# How a Two-Stranded, Helical Minibinder Meets a NIPSNAP Domain

## The target surface under the binder

The surface covered here belongs to the NIPSNAP domain-containing protein from *Aeoliella mucimassa*. It is mostly the face and edges of strands, rich in leucine, with a few polar residues among them and loops around the rim. A greasy surface like this offers a binder two kinds of hold: side chains that bury against it, and backbone hydrogen bonds along its strands. Every structure and every outcome below was computed; nothing was measured in a laboratory.

Target sequence: MGVESGEGYLSAFLLLRVHHDEPCFASIDSQLLLAFAGMPKLQLPKQPSGVLELRTYHSHSESKARRKIEMFNDGEITVFQKSGFDTVLFGESLYGPGLPHLTYLLAADDMESNKANWNTFINHPEWKAMKDLPKYADTVTNIEKVYLAPTAFSEV

Starting minibinder, 91 residues: MKELYAWFSVKSAEELEEAFSKIKEIVKEFFEDDDDDDDDEEEELEEMEEMFDEIQKELLKLLKRLEEKLKDEDEDKYEYHLAFSIKREDR

Predicted structure:
């Protein structure tokens, strides 16, 4: 019979957060993401400066989450790249509250370039050809966005 | 307050261990002041390393279980991103 092992393994979820009860000025959160098949390796931005956009998509079922990941792998990642973004990483979170969810990181030269890239993306013919396919309907319920600016760390 | 975000692409428990070695070095450089060591700052950095060690220990257990369950499949089929969000408040 067909393979279901991947879903069983990938639905095992652990939220890993380490806290000290003592007066500690630091906290560390960690995540383990299963990389998307369409871009399994992390890619550094082509340019050292700019802005990064961290996006998290939530779905209301594992089935819907799988459809959205398929959408990324079957063309959406490529549309991001053709729209001017540096695509840094894509992955599905393996644990934690609010699952299922996926996370990806996009880079651009600055906020104006980021806005222009999004405009190109939403008007891209390949995106328009896929965005309304019935199999991808209602795959995302909530989108969280964080904009990150490069620091001295970003250049190491 | 300083915030550090870091991501590592890993395929195996061995690469996960390498990623933790790197993040510990990065954290020391990112949060270390130029001044002579304050005892509180050095202690805080060592506490952060202990926190990384605990996270590493638990994630290695998880990853080894995943690798064992996937042993009969193409092991190049699965890659992971290890993500950190690290906060430190200025003193």
């Amino acid at each position: 019979m067909g393979v279901e092992s991947g879903e069983g393994y990938l639905s095992a979820f652990l939220l890993l957060r380490v806290h000290h009860d003592e007066p500690c000025f630091a906290s560390i959160d960690s995540q383990l993401l299963l990389a998307f098949a369409g871009m399994p390796k992390l890619q550094l931005p082509k340019q050292p400066s700019g802005v990064l956009e961290l996006r998290t998509y939530h779905s209301h079922s594992e089935s819907k989450a799988r459809r959205k990941i398929e959408m990324f792998n079957d063309g959406e990642i490529t549309v991001f790249q053709k729209s001017g973004f540096d695509t840094v990483l894509f992955g599905e979170s393996l644990y934690g509250p609010g699952l299922p969810h996926l996370t990806y990181l996009l880079a651009a030269d600055d906020m104006e370039s980021n806005k222009a890239n999004w405009n190109t993306f939403i008007n891209h013919p390949e995106w328009k050809a896929m965005k309304d396919l019935p199999k991808y309907a209602d795959t995302v319920t909530n989108i969280e966005k964080v904009y990150l600016a490069p620091t001295a760390f970003s250049e190491v | 307050m300083k915030e550090l975000y870091a991501w590592f692409s890993v395929k195996s428990a061995e690469e996960l261990e390498e990623a933790f070695s790197k993040i510990k070095e990065i954290v020391k450089e990112f949060f270390e002041d130029d001044d002579d060591d304050d005892d509180d700052e050095e202690e805080e950095l060592e506490e952060m390393e202990e926190m990384f060690d605990e996270i590493q220990k638990e994630l290695l257990k998880l990853l080894k279980r995943l690798e064992e369950k996937l042993k009969d499949e193409d092991e190049d089929k699965y890659e992971y991103h290890l993500a950190f969000s690290i906060k430190r408040e200025d003193r």

On the target, the strand from Ser27 to Ala35 runs through the middle of the site, beside Phe13 to Arg17 and Leu89 to Gly91. The binder's second strand, around residues 79 to 87, paired with the first of these. Its second helix lay over Ile28, and Trp7 on its first strand reached the target's Leu54, Leu89 and Leu105. This design was the first reference.

## The second strand and the helix beside it

The first variant put serine in place of Met1 and tyrosine in place of His81. Met1 had no lasting contact with the target. His81 sat against the target's Leu33, Ala35, Leu42 and Leu89, and its side chain hydrogen-bonded to the backbone of Phe90. The pair was expected to strengthen the complex with the target, and it became the new reference. Tyr81 kept the same greasy neighbors and bonded to the backbone of Leu42 instead. Ser1 touched nothing, so the larger aromatic ring is the likelier source of the gain, though the two substitutions were not separated.

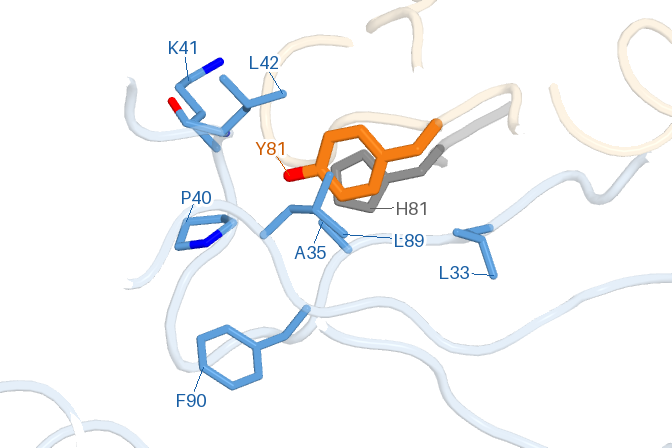
Tyrosine in place of His81, with the old side chain gray, the new one orange, and target residues including Leu33, Leu42 and Phe90 blue. Only one of the repeated predictions is pictured each time, with dashes for its possible hydrogen bonds; the description keeps to bonds found in a majority of the models.

Next came isoleucine in place of Glu44 and phenylalanine in place of Leu62, both on the second helix. Glu44 lay against the target's Ala26, and Leu62 against Leu32 and Tyr95. With both substitutions, the predicted affinity stayed about where it was, and the reference was kept. Ile44 made only slight contact with Ala26, while Phe62 added Leu94 to its neighbors. At position 62 one greasy side chain had replaced another on the same patch, which may be why little changed.

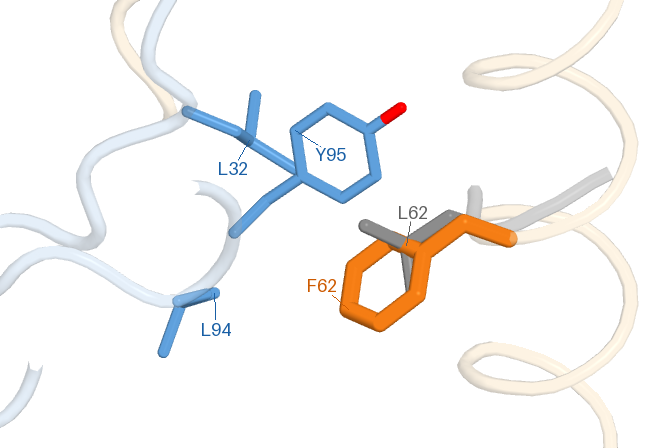
Phenylalanine in place of Leu62, with the old binder laid onto the new pose and the target's Leu32, Leu94 and Tyr95 shown.

Another variant carried alanine in place of Glu44 and tryptophan in place of Leu82. Glu44 again started against the target's Ala26; Leu82, on the second strand, only grazed Gln31 and Leu32. Together they weakened predicted binding to the target, so the reference stood. Ala44 now met the target's Cys24, and Trp82 hydrogen-bonded to Ser30, but the whole binder shifted. Tryptophan is much bulkier than leucine and may have forced that movement.

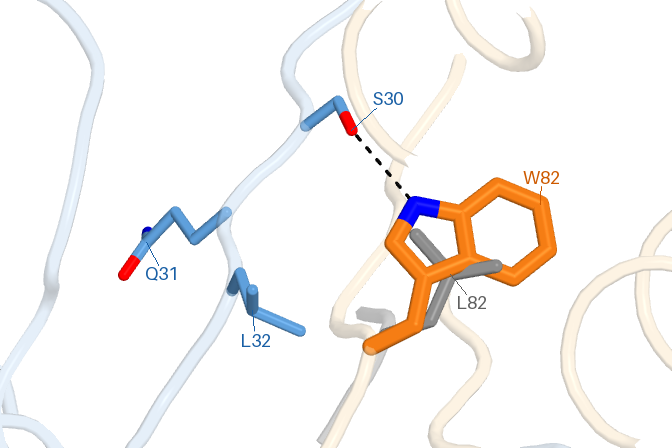
Tryptophan in place of Leu82, near the target's Ser30, Gln31 and Leu32.

Methionine in place of Glu50 was then paired with valine in place of Glu89. Glu50 had no lasting contact, whereas Glu89 formed a backbone pair with the target's Phe25. The complex was expected to be left essentially unchanged, and the reference remained. Met50 still touched nothing on the target. Val89 kept the backbone pair and added greasy contact with Phe25 and Ser27, apparently too little at this edge to matter.

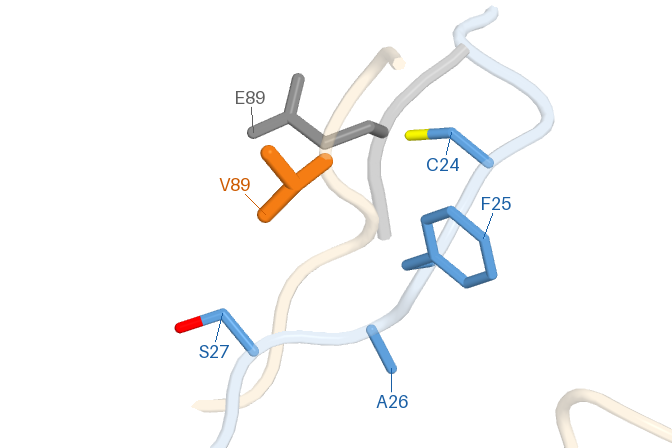
Valine in place of Glu89, with the old binder laid onto the new pose and the target's Cys24, Phe25, Ala26 and Ser27 shown.

Two positively charged residues followed: lysine in place of Ile26 on the first helix, and arginine in place of Ala83 on the second strand. Ile26 had no lasting contact with the target, and Ala83 paired through its backbone with Gln31. With these substitutions, the predicted affinity fell, and the reference was retained. Lys26 lay against the target's Phe153, while Arg83 kept the backbone pair and gained a hydrogen bond to Gln31. Placing charge where the side chains had been uncharged is a plausible cost, but the pair does not show which position paid it.

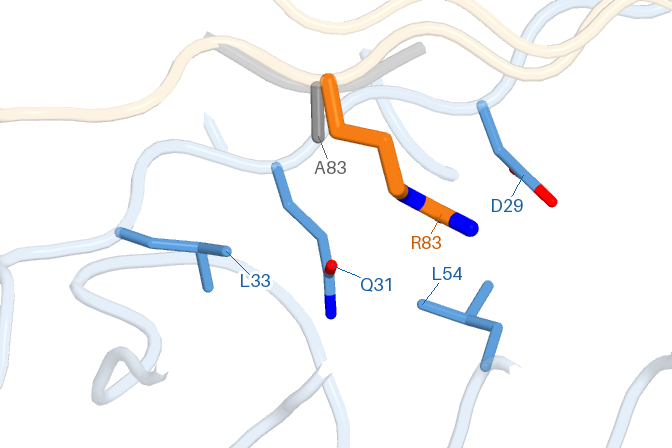
Arginine in place of Ala83, near the target's Asp29, Gln31, Leu33 and Leu54.

## The second helix above Ser30

Histidine in place of Leu59 was tried alone. Leu59 rested against the target's Tyr95. The substitution left predicted binding roughly unchanged, and the reference was not replaced. His59 hydrogen-bonded to the target's Ser30 and lay against Ser30 and Gln31, but it lost Tyr95. The polar contact seems to have brought no clear net benefit.

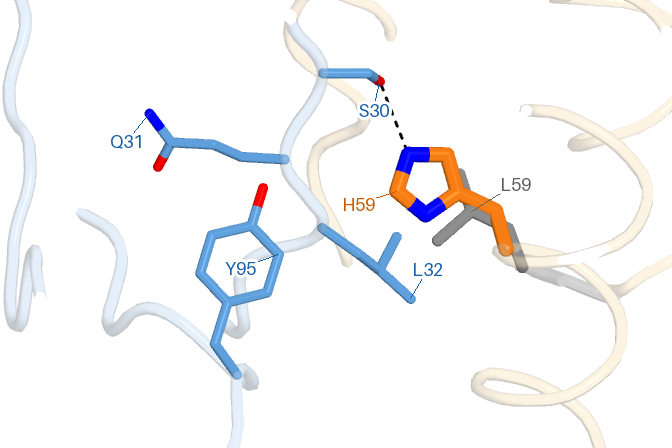
Histidine in place of Leu59, near the target's Ser30, Gln31, Leu32 and Tyr95.

One turn earlier on the same helix, glutamine in place of Ile55 was also tried alone. Ile55 sat against the target's Ile28 and Ser30. The substitution was expected to strengthen the complex with the target, and this variant became the new reference. Gln55 stayed against Ile28 while its side chain hydrogen-bonded to Ser30 and to the backbone of both residues. A polar side chain probably suits this spot because it can satisfy polar groups that isoleucine cannot.

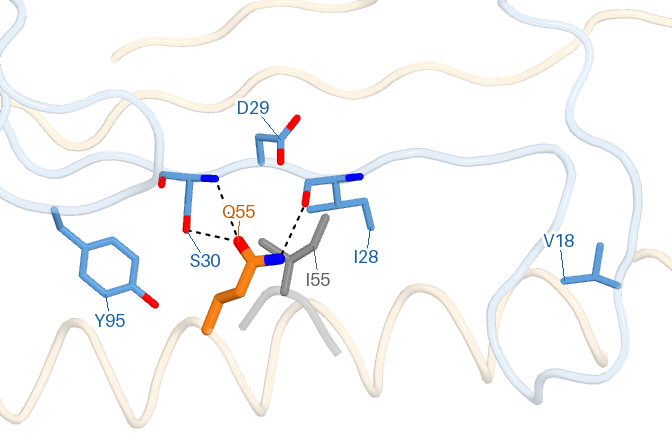
Glutamine in place of Ile55, near target residues including Ile28, Asp29 and Ser30.

## The middle of the second strand

Valine in place of Ala83 came next, on the strand paired with the target's Gln31. With valine there, the predicted affinity stayed close to its earlier level, so the reference did not change. The backbone pair survived and Val83 reached the target's Leu33, though the binder shifted. The contacts do not explain why the extra greasy surface counted for so little.

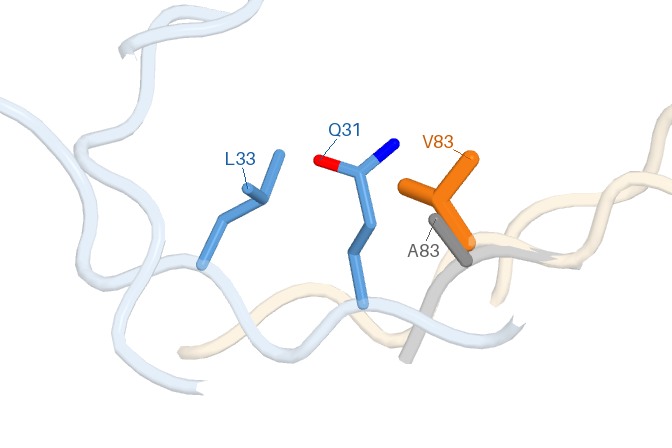
Valine in place of Ala83, near the target's Gln31 and Leu33.

The same valine was then combined with lysine in place of Ser85, which paired through its backbone with the target's Asp29. The two left predicted binding about as it was, and the reference held. Both backbone pairs persisted, and Val83 again met Leu33. Because those pairs do not depend on side chains, this stretch may tolerate such changes.

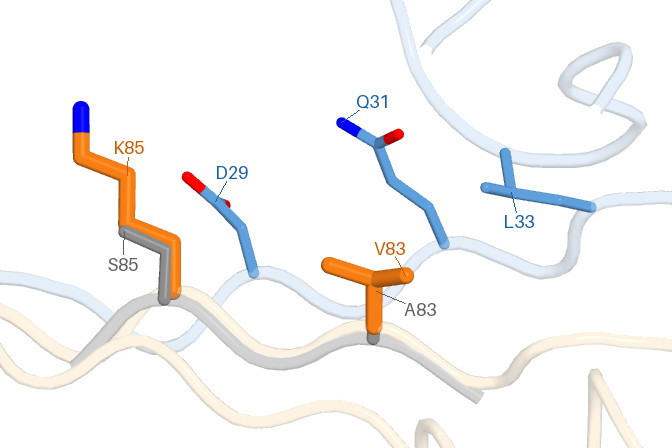
Valine in place of Ala83 and lysine in place of Ser85, near the target's Asp29, Gln31 and Leu33.

## The first strand, the first helix and the loop at Lys41

Asparagine in place of Ser9 was joined by aspartate in place of Glu15. Neither original residue had a lasting contact with the target. The complex was expected to stay about as strong as before, and the reference was kept. Asn9 now lay against the target's Tyr9, Asp15 touched nothing, and the binder shifted slightly in its contacts elsewhere. Those contacts give no clear reason for the even result.

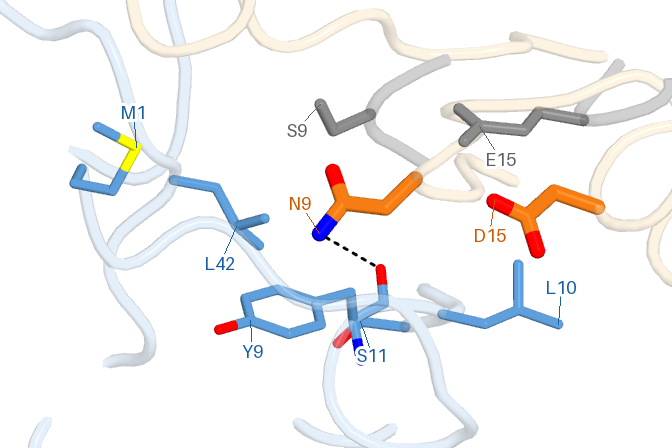
Asparagine in place of Ser9 and aspartate in place of Glu15, near target residues including Tyr9, Leu10 and Ser11.

Leucine in place of Glu29 was paired with glutamate in place of Asp76. Glu29 lay against the target's Phe153, and the backbone of Asp76 hydrogen-bonded to Lys41. With both in place, the predicted affinity hardly moved, and the reference stayed. Leu29 kept Phe153, but Glu76 lost the bond to Lys41. That bond had also vanished in the earlier histidine variant without clear cost, so it probably carries little weight.

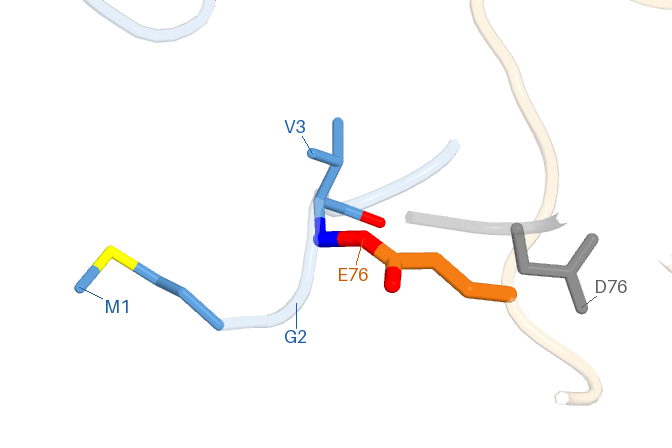
Glutamate in place of Asp76, with the target's Met1, Gly2 and Val3 shown.

## Position 59 again, and the first strand

Histidine in place of Leu59 returned, now alongside Gln55. Leu59 still rested against the target's Tyr95. The substitution again left predicted binding about the same, and the reference was unchanged. His59 bonded to Ser30 and also touched Gln31, Leu32 and Tyr95. Even with Tyr95 kept, there was no clear gain, which the contacts do not explain.

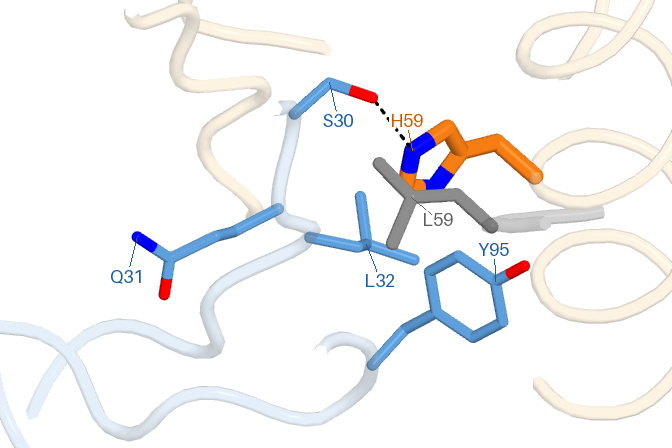
Histidine in place of Leu59 in the Gln55 background, near the target's Ser30, Gln31, Leu32 and Tyr95.

That histidine was next combined with isoleucine in place of Trp7. Trp7 lay against the target's Leu54, Leu89, Leu105 and Leu148, and Leu59 against Tyr95. The pair was expected to strengthen the complex with the target, and it became the new reference. Ile7 kept only Leu89 but gained a backbone pair with Phe13, while Ser9 paired with Ser11. A smaller side chain may let the first strand sit closer. Histidine alone had changed little against this same reference, which points to Ile7 or to the combination, but isoleucine was never tested by itself.

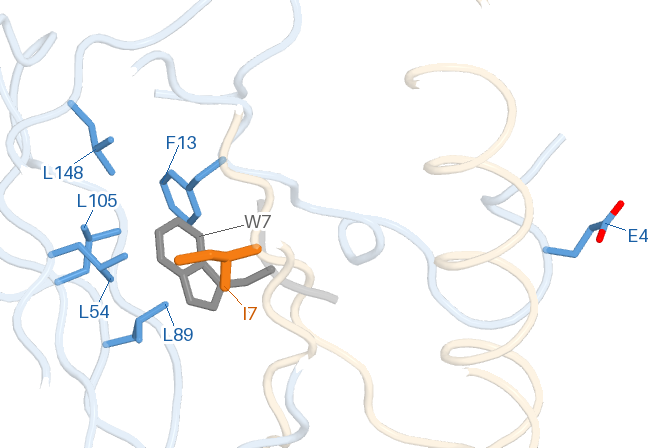
Isoleucine in place of Trp7, near target residues including Phe13, Leu54, Leu89 and Leu148.

Threonine in place of Tyr5 was then combined with valine in place of Ala83. Tyr5 paired through its backbone with the target's Leu15 and lay against Leu54, Val146 and Leu148; Ala83 paired with Gln31. With both, the predicted affinity remained about level, and the reference was kept. Thr5 held only Leu148, and the binder shifted, losing the first strand's pairs with Leu15, Phe13 and Ser11. The contacts do not explain how so much was lost at so little predicted cost.

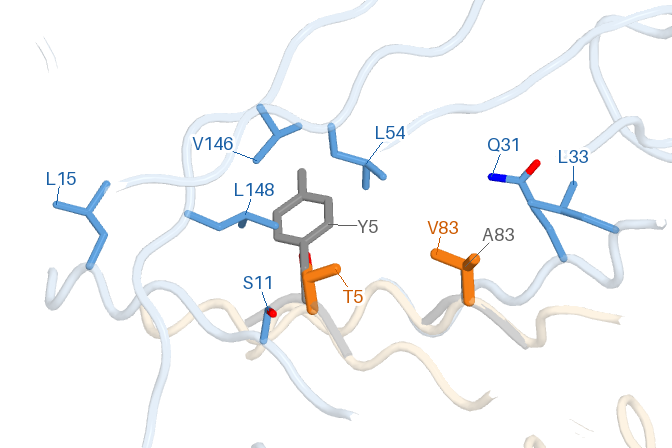
Threonine in place of Tyr5 and valine in place of Ala83, near target residues including Leu15, Gln31, Val146 and Leu148.

The same threonine was also paired with lysine in place of Ser85, whose backbone met the target's Asp29. These substitutions left predicted binding nearly unchanged, and the reference stood. This time Thr5 kept both its pair with Leu15 and its contact with Leu148, and Lys85 kept Asp29. The preserved backbone pairs may have offset the smaller side chain at position 5.

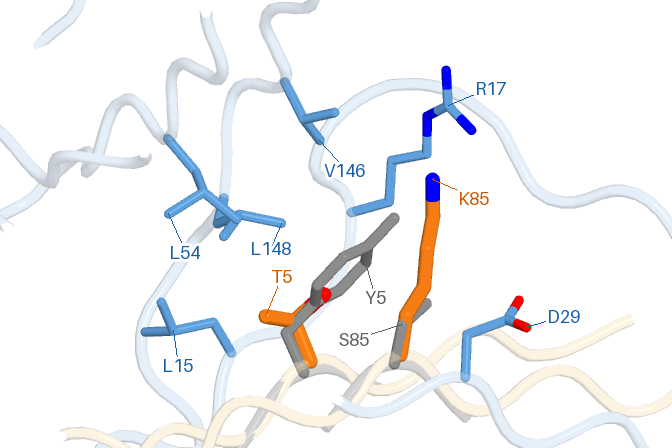
Threonine in place of Tyr5 and lysine in place of Ser85, near target residues including Leu15, Asp29, Val146 and Leu148.

## The first helix and position 82

Alanine in place of Ile26 was combined with arginine in place of Leu82. Ile26 lay against the target's Leu14, and Leu82 only grazed Gln31. The pair was expected to weaken the complex with the target by a large margin, and the reference was retained. The binder settled in a different pose, with Ala26 against Phe153 and Arg82 against Glu62. Losing two sizeable greasy side chains, one of them to a charge, may have undone the original fit, but neither substitution can be blamed alone.

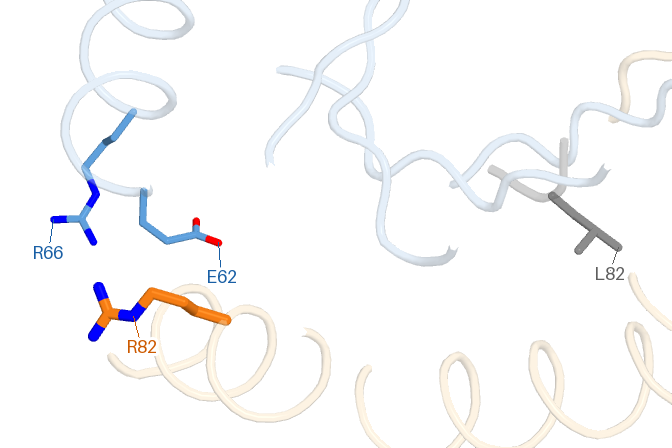
Arginine in place of Leu82, with the old binder laid onto the new pose and the target's Glu62 and Arg66 shown.

The overall best was therefore the variant with Ile7 and His59, which also carried Ser1, Gln55 and Tyr81. Its predicted binding was far better than that of the starting design.

Final sequence: SKELYAIFSVKSAEELEEAFSKIKEIVKEFFEDDDDDDDDEEEELEEMEEMFDEQQKEHLKLLKRLEEKLKDEDEDKYEYYLAFSIKREDR

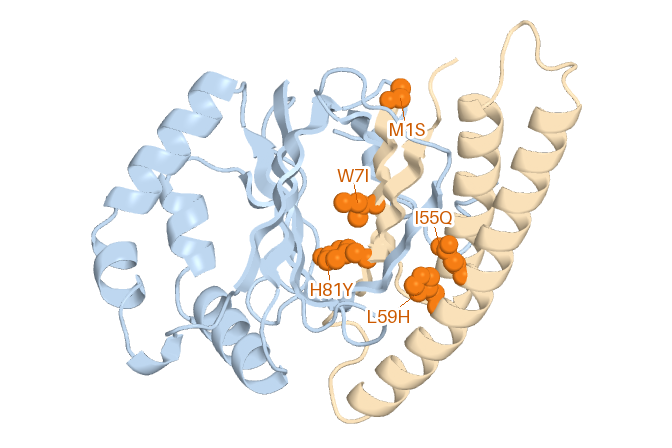
The whole final complex, with the target pale blue, the binder pale orange, and the side chains that differ from the start as orange spheres.

## What this target wants from a binder

The predictions favor a binder whose two strands pair with the target's strands while a helix covers Ile28, Ser30 and Leu32. On the second strand, position 81 suits an aromatic side chain that can also hydrogen-bond, as tyrosine does among Leu33, Ala35, Leu42 and Leu89. On the helix, position 55 favors glutamine, the clearest single lesson here because it was tested alone. Position 59 accepts leucine or histidine.

On the first strand, a mid-sized greasy residue at position 7 looks better than tryptophan, with the caution that it was tested only beside His59. Position 5 appears to accept tyrosine or threonine. Valine at 83 and lysine at 85 were tolerated, in keeping with contacts made largely through the backbone.

The predictions advise against disturbing Ile26 and Leu82. Each was replaced twice, always in a pair that was predicted to bind worse, so the warning is consistent but not isolated. Arginine at 83 carries a similar doubt. More broadly, a new contact was no guarantee of a gain: the bulky or charged newcomers at 82 and 83 found partners on the target, yet their variants still lost ground.